# Mutations in a minibinder against a Vibrio iron-hydroxamate ABC transporter substrate-binding protein

The target was the iron-hydroxamate ABC transporter substrate-binding protein from Vibrio.

Target sequence: MKYWSTGSALLVTLTLCSFNSFAEQQKSWSVELAADAIWASTKINDVRDEDDTLPSFYADIEHDIAYVPNFRLRYTGIDTAKLQHDKTDFTFYWRPLRTENLLFDAGFTLSNYANSYFEYNTHINGDFDDTVFSWFAAMGIRVPSTNLHVISEFDFADTTSMKSTDLTVGAHYDIPLDKVSLGLRGGYRVLDYVLKDFGDKPYGFAHGWYAGASIKF

Starting binder sequence: SNEEKVSVVDAALSFLKSVAKSGDLNGSTLFAIFVATVVVVFVVASDDDDDGGDDDDDDEDDPANLDNDDLLRLYVRTLKNVFEKLFRR

Predicted starting complex, target first:
């Protein structure tokens, strides 16, 4: 069958080469990697499930190229008794507002849910594996005369399979060094789900404080 | 306290509903939504004293009758609904 073609491989290669050349001519790129731990509580409908420490990681690529979106890849895991998933977020965003102290980002996210499980009771349970489109928005405010940023971002979706909100509110403190910038991250993360395939009131809810670190090149 | 927490959340919810009614999404309203969200999440998340909420009450919309988990969920869903309404324009 036809899984790979010389044309497809060539197109991917040419795109990557063009991307590198274009970046060298117009602006520098920055890459940020981060790792967070989330001390979360979960709730299924109106009943609390387990507390757990959730891992989350991201890689973000920012640039100044006009009209080309920035990109972030993020992973978030949940593994409690009644709510589980490996969530991979592919976010494409633009920064229409940039001032000395204010940033606003907007775009969209494709979220892949894998190894998922939801349980309301012995009759209403199962996986909700899917790839879901979300709108993305984020805002950052720099505390004047400091390297501290207050951030908020969220993705929201309303698809045939689910309604979801993934919200972060927190702070990011930059420690600039010669060749890299280190960051300390902390705040609160909220993941709210209405899993439409499971009938009436199929709510999953996870929330908690997070802390983490980042490195930007 | 529960009284301060409920007051903050109620004010923020009222603000979000007024933005949805007016349909005016500009730089000032986005900034205000951001600030309101930061304040609500911090106030609710920092309150270890979960003495709000009364499961016998029929009015599940009333912030005074919700515990912290449910207050946060109510706010987040209101925020989502506001953006959904504005994006459909």
């Amino acid at each position: 069958m036809k899984y790979w073609s010389t044309g497809s491989a060539l197109l991917v290669t040419l795109t990557l080469c063009s991307f590198n050349s274009f970046a060298e001519q117009q602006k520098s790129w920055s890459v940020e990697l981060a790792a967070d731990a989330i001390w979360a509580s979960t709730k299924i409908n109106d009943v609390r499930d387990e507390d757990d420490t959730l891992p989350s990681f991201y890689a973000d690529i920012e640039h100044d190229i006009a009209y080309v979106p920035n990109f972030r890849l993020r992973y978030t895991g949940i593994d409690t008794a009644k709510l589980q998933h490996d969530k991979t977020d592919f976010t494409f965003y633009w920064r229409p507002l940039r001032t000395e102290n204010l940033l606003f980002d907007a775009g969209f996210t494709l979220s892949n849910y894998a190894n998922s499980y939801f349980e309301y009771n012995t009759h209403i349970n199962g996986d909700f594996d899917d790839t879901v489109f979300s709108w993305f928005a984020a805002m950052g405010i720099r505390v004047p005369s400091t390297n501290l940023h207050v951030i908020s971002e969220f993705d929201f979706a309303d698809t045939t399979s689910m309604k979801s909100t993934d919200l972060t509110v927190g702070a990011h403190y930059d420690i600039p060094l010669d060749k890299v910038s280190l960051g300390l991250r902390g705040g609160y993360r909220v993941l709210d789900y209405v899993l439409k395939d499971f009938g009436d009131k199929p709510y999953g809810f996870a929330h908690g404080w997070y802390a983490g670190a980042s490195i930007k090149f | 306290s529960n009284e301060e927490k409920v007051s903050v959340v109620d004010a923020a919810l009222s603000f979000l509903k007024s933005v949805a009614k007016s349909g005016d999404l500009n730089g000032s309203t986005l900034f205000a939504i951001f600030v309101a969200t930061v304040v609500v999440v911090f106030v609710v998340a920092s309150d270890d004293d979960d003495d709000g909420g009364d499961d016998d009450d029929d009015d599940e919309d009333d912030p005074a009758n919700l515990d912290n988990d449910d207050l946060l969920r109510l706010y987040v869903r209101t925020l989502k609904n506001v953006f959904e309404k504005l994006f459909r324009r």

All structures and effects on binding described here were predicted by computation, and none was measured at the bench.

## F34H + S46Q + D70E + F87R

In the starting binder, F34 lay against target M139, I141 and V150–S152, and S46 grazed target W209. D70 paired with target K43, while F87 rested on target W135 and F156.

The candidate showed a large predicted loss. H34 kept its neighbours and added hydrogen bonds, R87 lost target F156, and Q46 and E70 made no lasting contact. Placing polar groups on hydrophobic patches was probably costly.

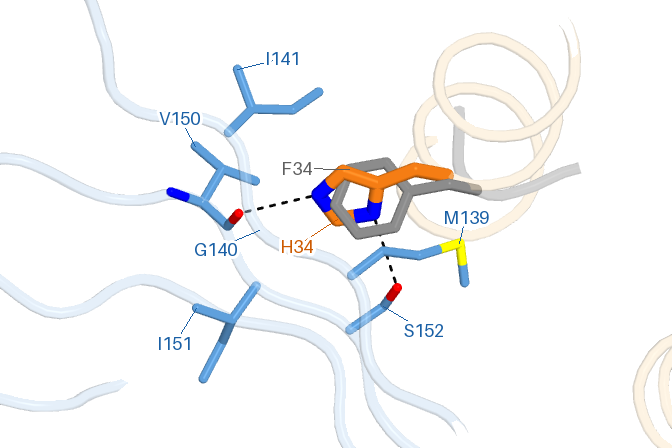
F34H beside target M139, I141 and S152, with the old side chain gray, the new one orange and target residues blue. Each close-up shows one of several predicted models, with close polar atoms joined by dashes; a bond that most other predictions lack is treated as absent in the text.

## L72V + V76I

Binder L72 sat among target Y188, V190, F205 and H207, and V76 touched target T165. Computed binding fell sharply, and the binder could not be placed reliably. Valine may have been too short, or the β-branched replacements may have suited helix 3 poorly.

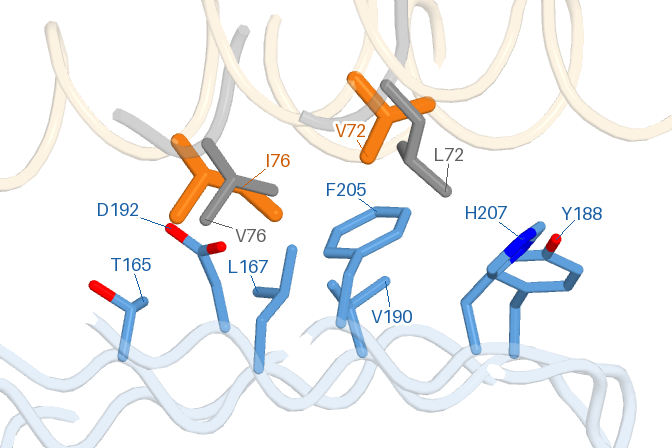
L72V + V76I with target T165, Y188, V190, F205 and H207.

## T37N + S46D

On binder helix 2, T37 contacted target L167 and S46 brushed target W209. This candidate was expected to be a weaker binder. N37 hydrogen-bonded to target S152 instead, and D46 had no stable partner. The contacts did not reveal which mutation was responsible.

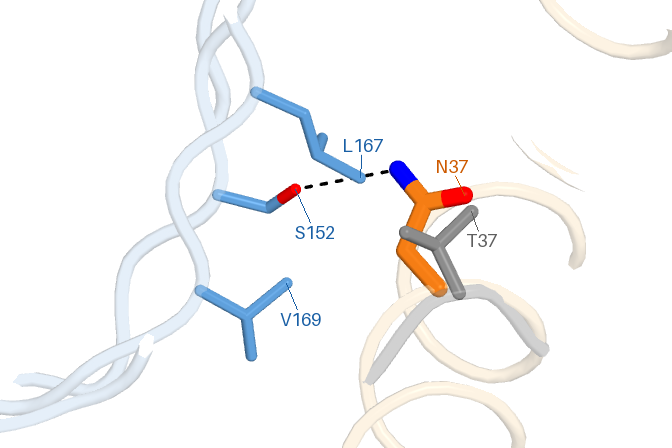
T37N near target S152, L167 and V169.

## A45E + R88K

Binder A45 nestled against target Y188 and W209, whereas R88 only just reached target D158. A large predicted loss followed. E45 retained both rings and hydrogen-bonded to target Y188, while K88 was disengaged. That bond probably could not repay the cost of partly burying a charge.

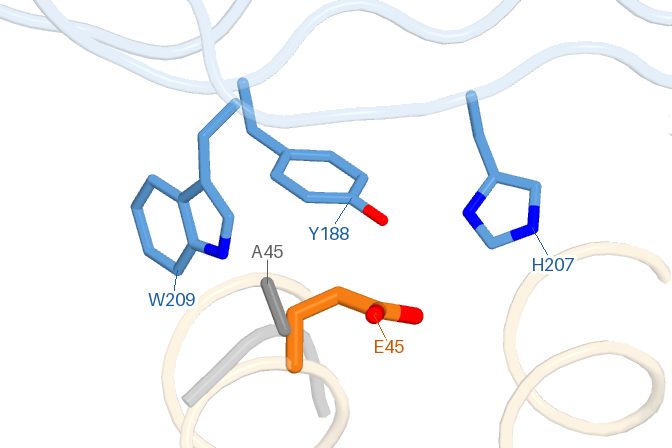
A45E with target Y188, H207 and W209.

## D24K + K80R

Binder loop residue D24 had no regular target contact, and K80 leaned on target F156 near the like charge of target K163. Computed binding went up, and the candidate became the parent sequence.

R80 packed against both residues and formed a salt bridge with target D192, while binder E84 gained one with target K163. K24 remained free, so arginine's longer reach was a plausible, though unisolated, explanation.

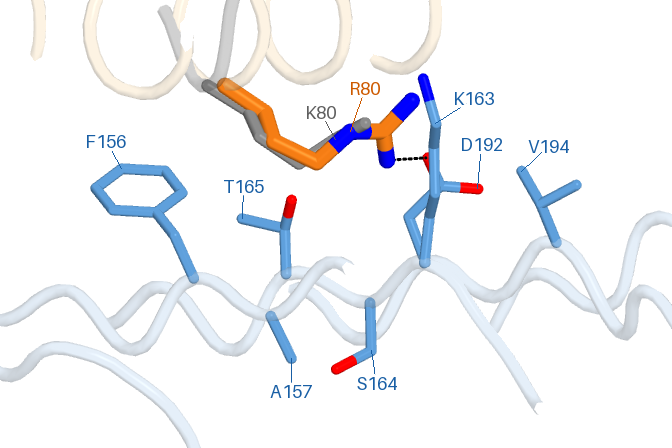
K80R among target F156, K163 and D192.

## L72F + R77Y

Binder L72 met target Y188, V190, F205 and H207, while R77 touched target Y203 and paired with target D192. The candidate was expected to bind far more weakly than the parent sequence.

F72 kept only target Y188 and V190. Y77 hydrogen-bonded to target D192, which lost its salt bridges to binder positions 77 and 80. Poorly fitting rings and lost charge pairing may both have contributed.

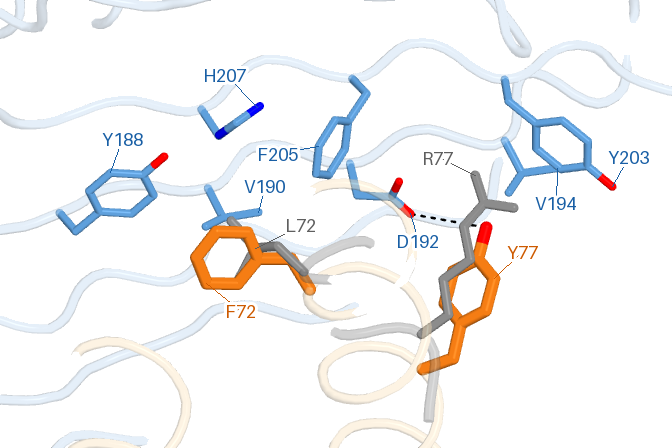
L72F + R77Y with target Y188, V190, D192 and F205.

## D67E + E84F

Binder D67 formed salt bridges with target K43 and R48, and E84 with target K163, beside the acidic target D158. Computed binding was essentially unchanged. E67 preserved its pairings, and F84 spread over target W135 and F156–D158, perhaps trading a salt bridge for equivalent packing.

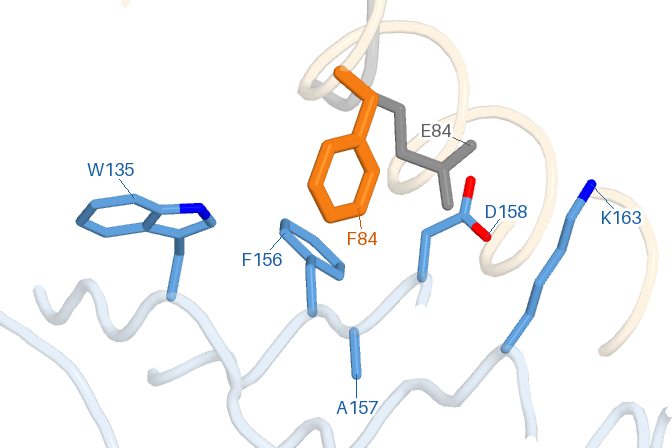
E84F beside target W135, F156, D158 and K163.

## V38T + D69S + L72M + R80A

Binder V38 touched target V150 and V169, D69 paired with target K43 and R48, L72 occupied its largely aromatic site, and R80 bridged to target D192. Neither gain nor loss was predicted.

T38 kept target V169, S69 hydrogen-bonded to target K43, and A80 retained target F156. M72 still reached target Y188, V190 and F205, suggesting that flexible methionine could stand in for leucine. The lost salt bridges appeared dispensable in this combination.

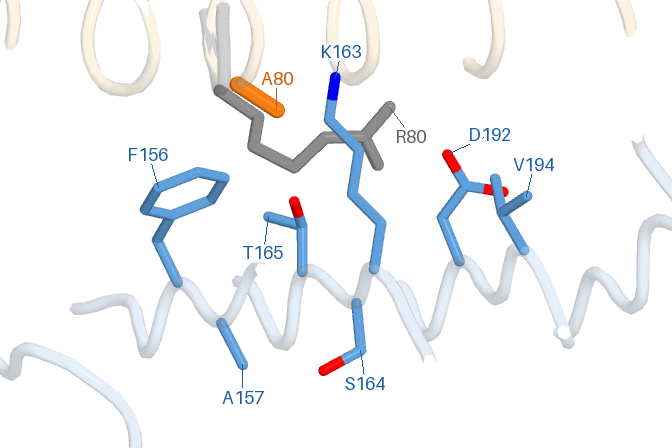
R80A with target F156, K163 and D192.

## T37N + R77Q + F83M + F87I

Binder T37 contacted target F154 and L167, and R77 paired with target D192. F83 and F87 lay on target F156 and W135, respectively. The result was a predicted gain, making this the new parent sequence.

N37 kept target L167, and Q77 hydrogen-bonded to target D192. M83 now spanned target F154 and F156, and I87 spanned target W135 and F156. Non-aromatic hydrophobic chains may have fitted these rings better, although no mutation was tested alone.

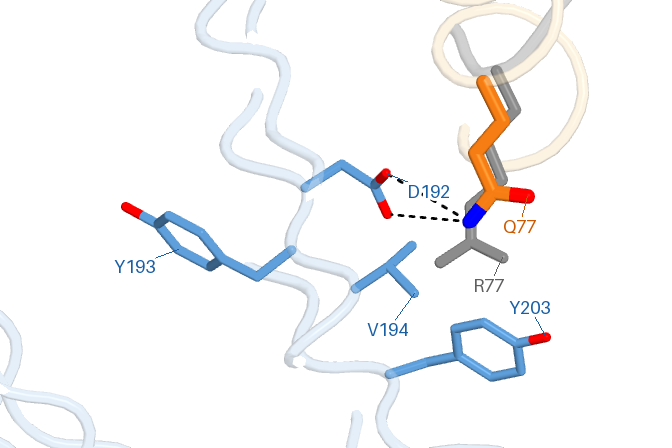
R77Q near target D192 and Y203.

## F31T + D58L

Binder F31 covered target M139 and I141, while loop residue D58 had no persistent partner. Computed binding held steady. T31 retained only target M139 and L58 stayed free, suggesting that position 31 did not need a large ring.

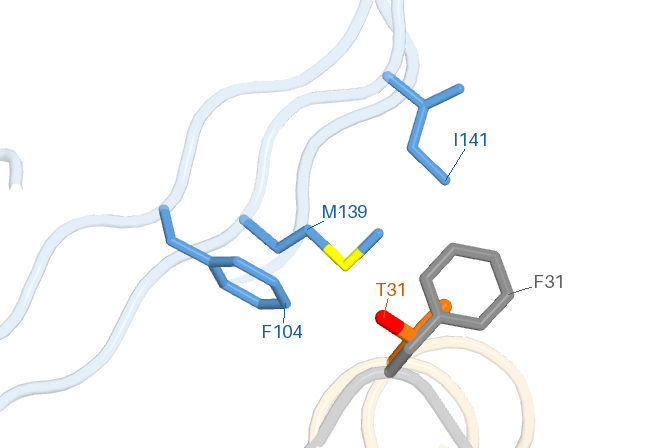
F31T with target F104, M139 and I141.

## N37Y + F42S + D70Q + V76D

Binder N37 touched target L167, F42 met target V169 and W209, and D70 paired with target K43. V76 sat against target T165, V190 and D192.

The predicted loss was large, and no dependable arrangement of the complex emerged. Removing a hydrophobic ring and placing an acid beside target D192 were possible causes.

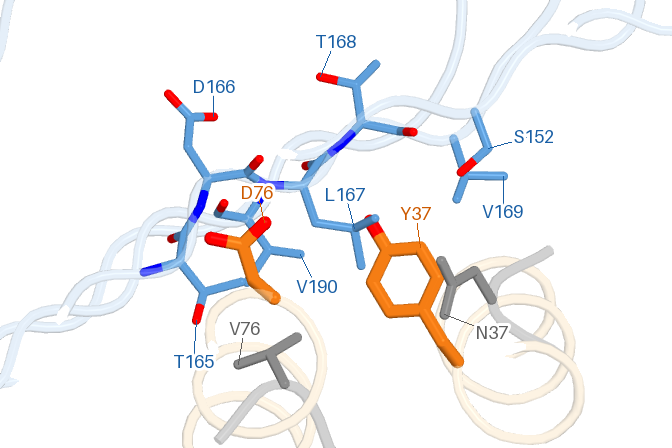
V76D + N37Y laid onto the parent sequence's pose, near target T165, L167 and V190.

## N2R + D67S + N68K + E84F

Binder N2 and N68 lacked stable contacts, D67 paired with target R48, and E84 lay against target F156 and D158. Binding was expected to remain similar.

R2 stayed free, S67 and K68 only skimmed the target, and F84 again covered target W135 and F156–D158. Added packing may have offset the loss of salt bridges at binder positions 67 and 69.

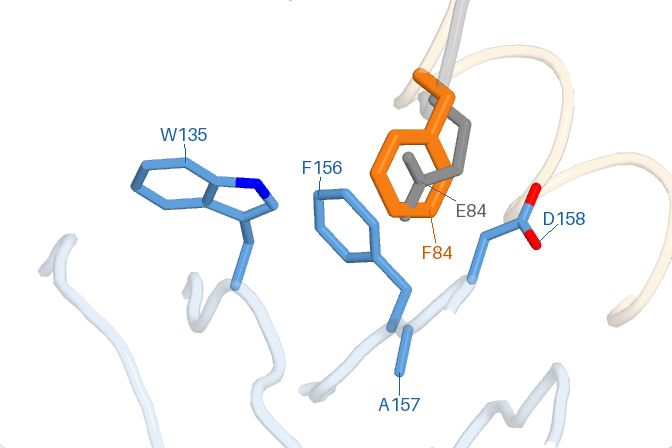
E84F against target W135, F156, A157 and D158.

## F34N + A45Y

Binder F34 rested on target M139, I141, I151 and S152, and A45 on target Y188 and W209. Computed binding dropped steeply.

N34 hydrogen-bonded to target S152 and the V150 backbone but lost target I151, while Y45 extended to target H207. Polar bonds again seemed a poor substitute for phenylalanine, though bulk at position 45 may also have mattered.

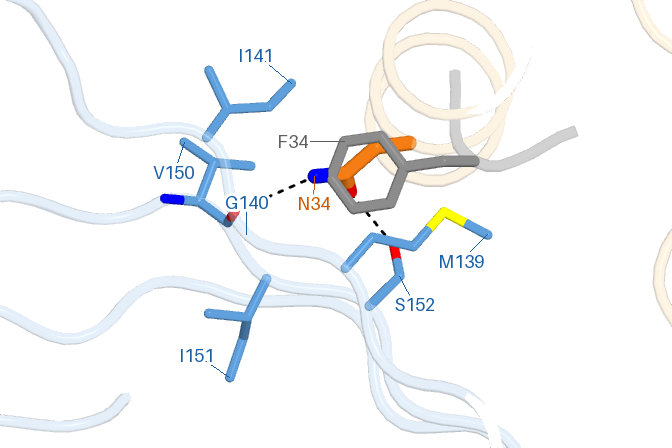
F34N among target M139, I141, V150 and S152.

## E84M + L86V

Binder E84 touched target F156 and hydrogen-bonded to the target D158 backbone, whereas L86 had no consistent contact. Predicted binding stayed level. M84 packed against both residues, and V86 remained unengaged. Binder R88 took over the backbone bond, possibly compensating.

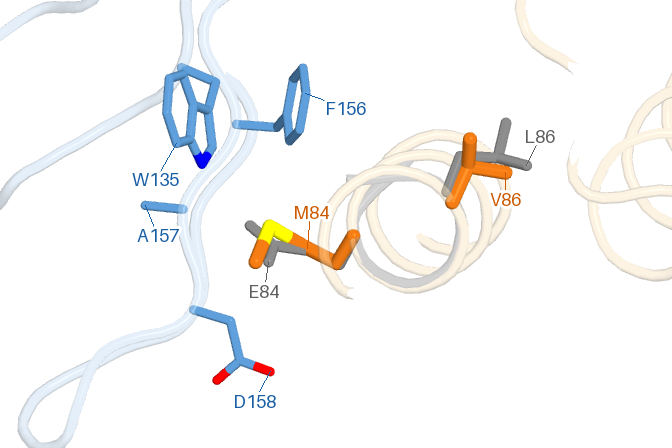
E84M + L86V with target W135, F156 and D158.

## V38I + S46F

Binder V38 contacted target V169, and S46 lay at the fringe of target W209. The candidate was expected to bind about as well as the parent sequence. I38 kept its partner and F46 settled onto target W209, but binder F31 lost target I141, perhaps cancelling any benefit.

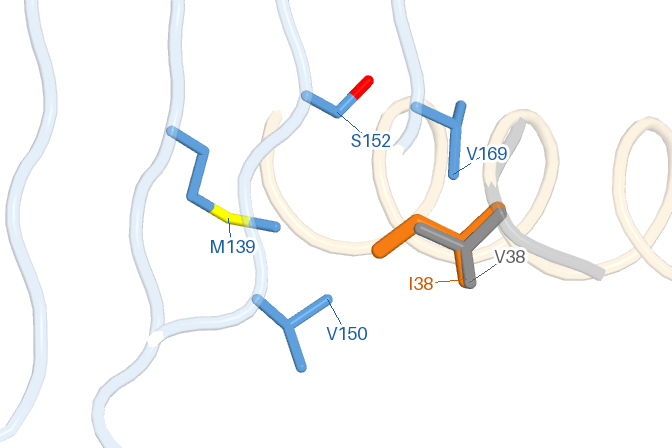
V38I near target M139, V150 and V169.

## D55V + D57E

Neither D55 nor D57, in the binder's acidic loop, engaged the target steadily. Computed binding hardly moved. The replacements were equally detached, which probably explained the tolerance.

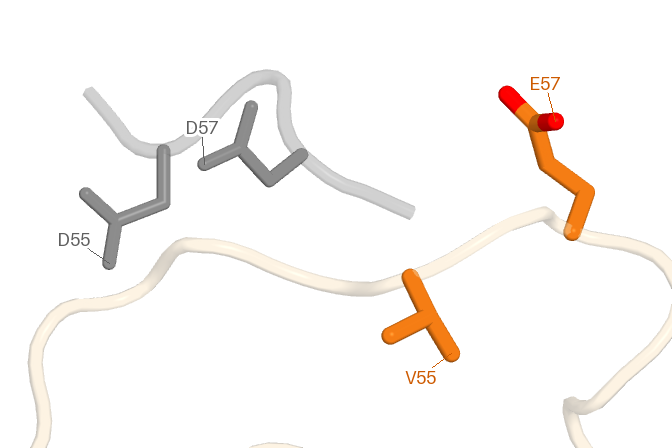
D55V + D57E, with the old binder laid onto the new pose and no target residue close enough to draw.

## D67N + E84V

Binder D67 paired with target R48, and E84 met target F156 and D158. No appreciable change was predicted. N67 only grazed target K43 and R48, while V84 preserved the packing, suggesting that neither acid was essential.

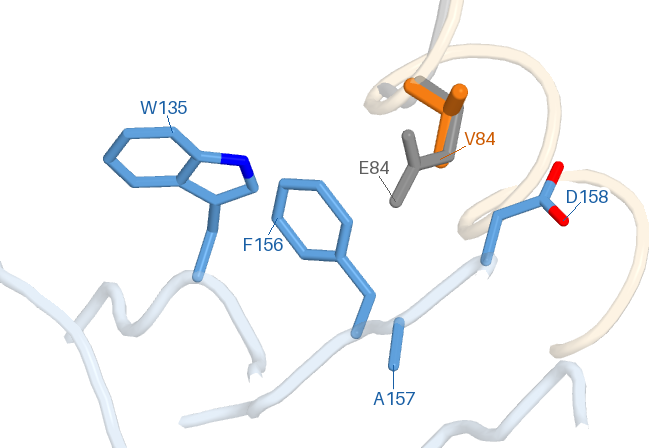
E84V beside target W135, F156 and D158.

## F34L + R73Y

Binder F34 occupied the patch around target M139 and I141, while R73 touched target F205 and hydrogen-bonded to the target N45 backbone. A much weaker binder was predicted.

L34 stayed on the patch. Y73 lost the backbone bond and lay against target D192, Y203 and F205, and binder D67 lost target R48. Either the missing ring or the lost polar links could have been responsible.

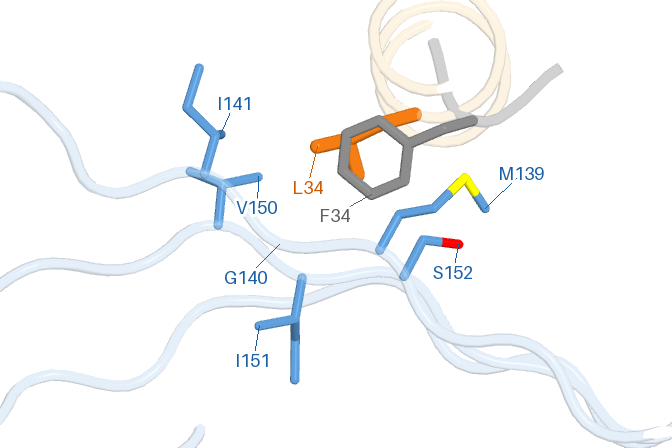
F34L with target M139, I141, I151 and S152.

## The final sequence and the target's preferences

The best design carried D24K + T37N + R77Q + K80R + F83M + F87I and was expected to bind far more strongly than the start.

Final binder sequence: SNEEKVSVVDAALSFLKSVAKSGKLNGSTLFAIFVANVVVVFVVASDDDDDGGDDDDDDEDDPANLDNDDLLRLYVQTLRNVMEKLIRR

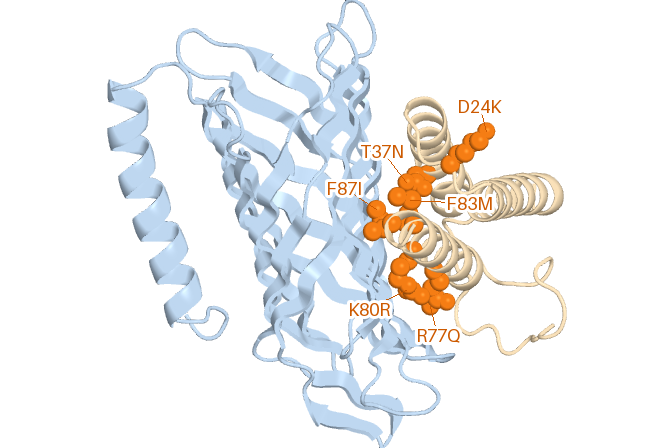
The final complex, with the target pale blue, the binder pale orange and side chains differing from the start as orange spheres.

The predictions favored hydrophobic contact between binder helices 2 and 3 and the target's strands, although combined mutations left each position's role an inference. On helix 2, they favored phenylalanine at 34 against target M139 and I141, nonpolar residues at 41 and 42 around target V169, and small alanine at 45 against target Y188 and W209.

On helix 3, they favored leucine or methionine at 72, valine at 76, and methionine and isoleucine at 83 and 87 over target W135, F154 and F156. Binder R73 reached the target backbone, and Q77 and R80 engaged target D192, though alanine at 80 was tolerated in one combination. Binder positions 31, 38, 67 and 84 and the detached loop positions accepted changes.

The changes to avoid were those accompanying large predicted losses: replacing binder F34 or R73, adding charge or bulk at 45, putting valine or phenylalanine at 72, and introducing polar or charged residues at 42, 76 or 87.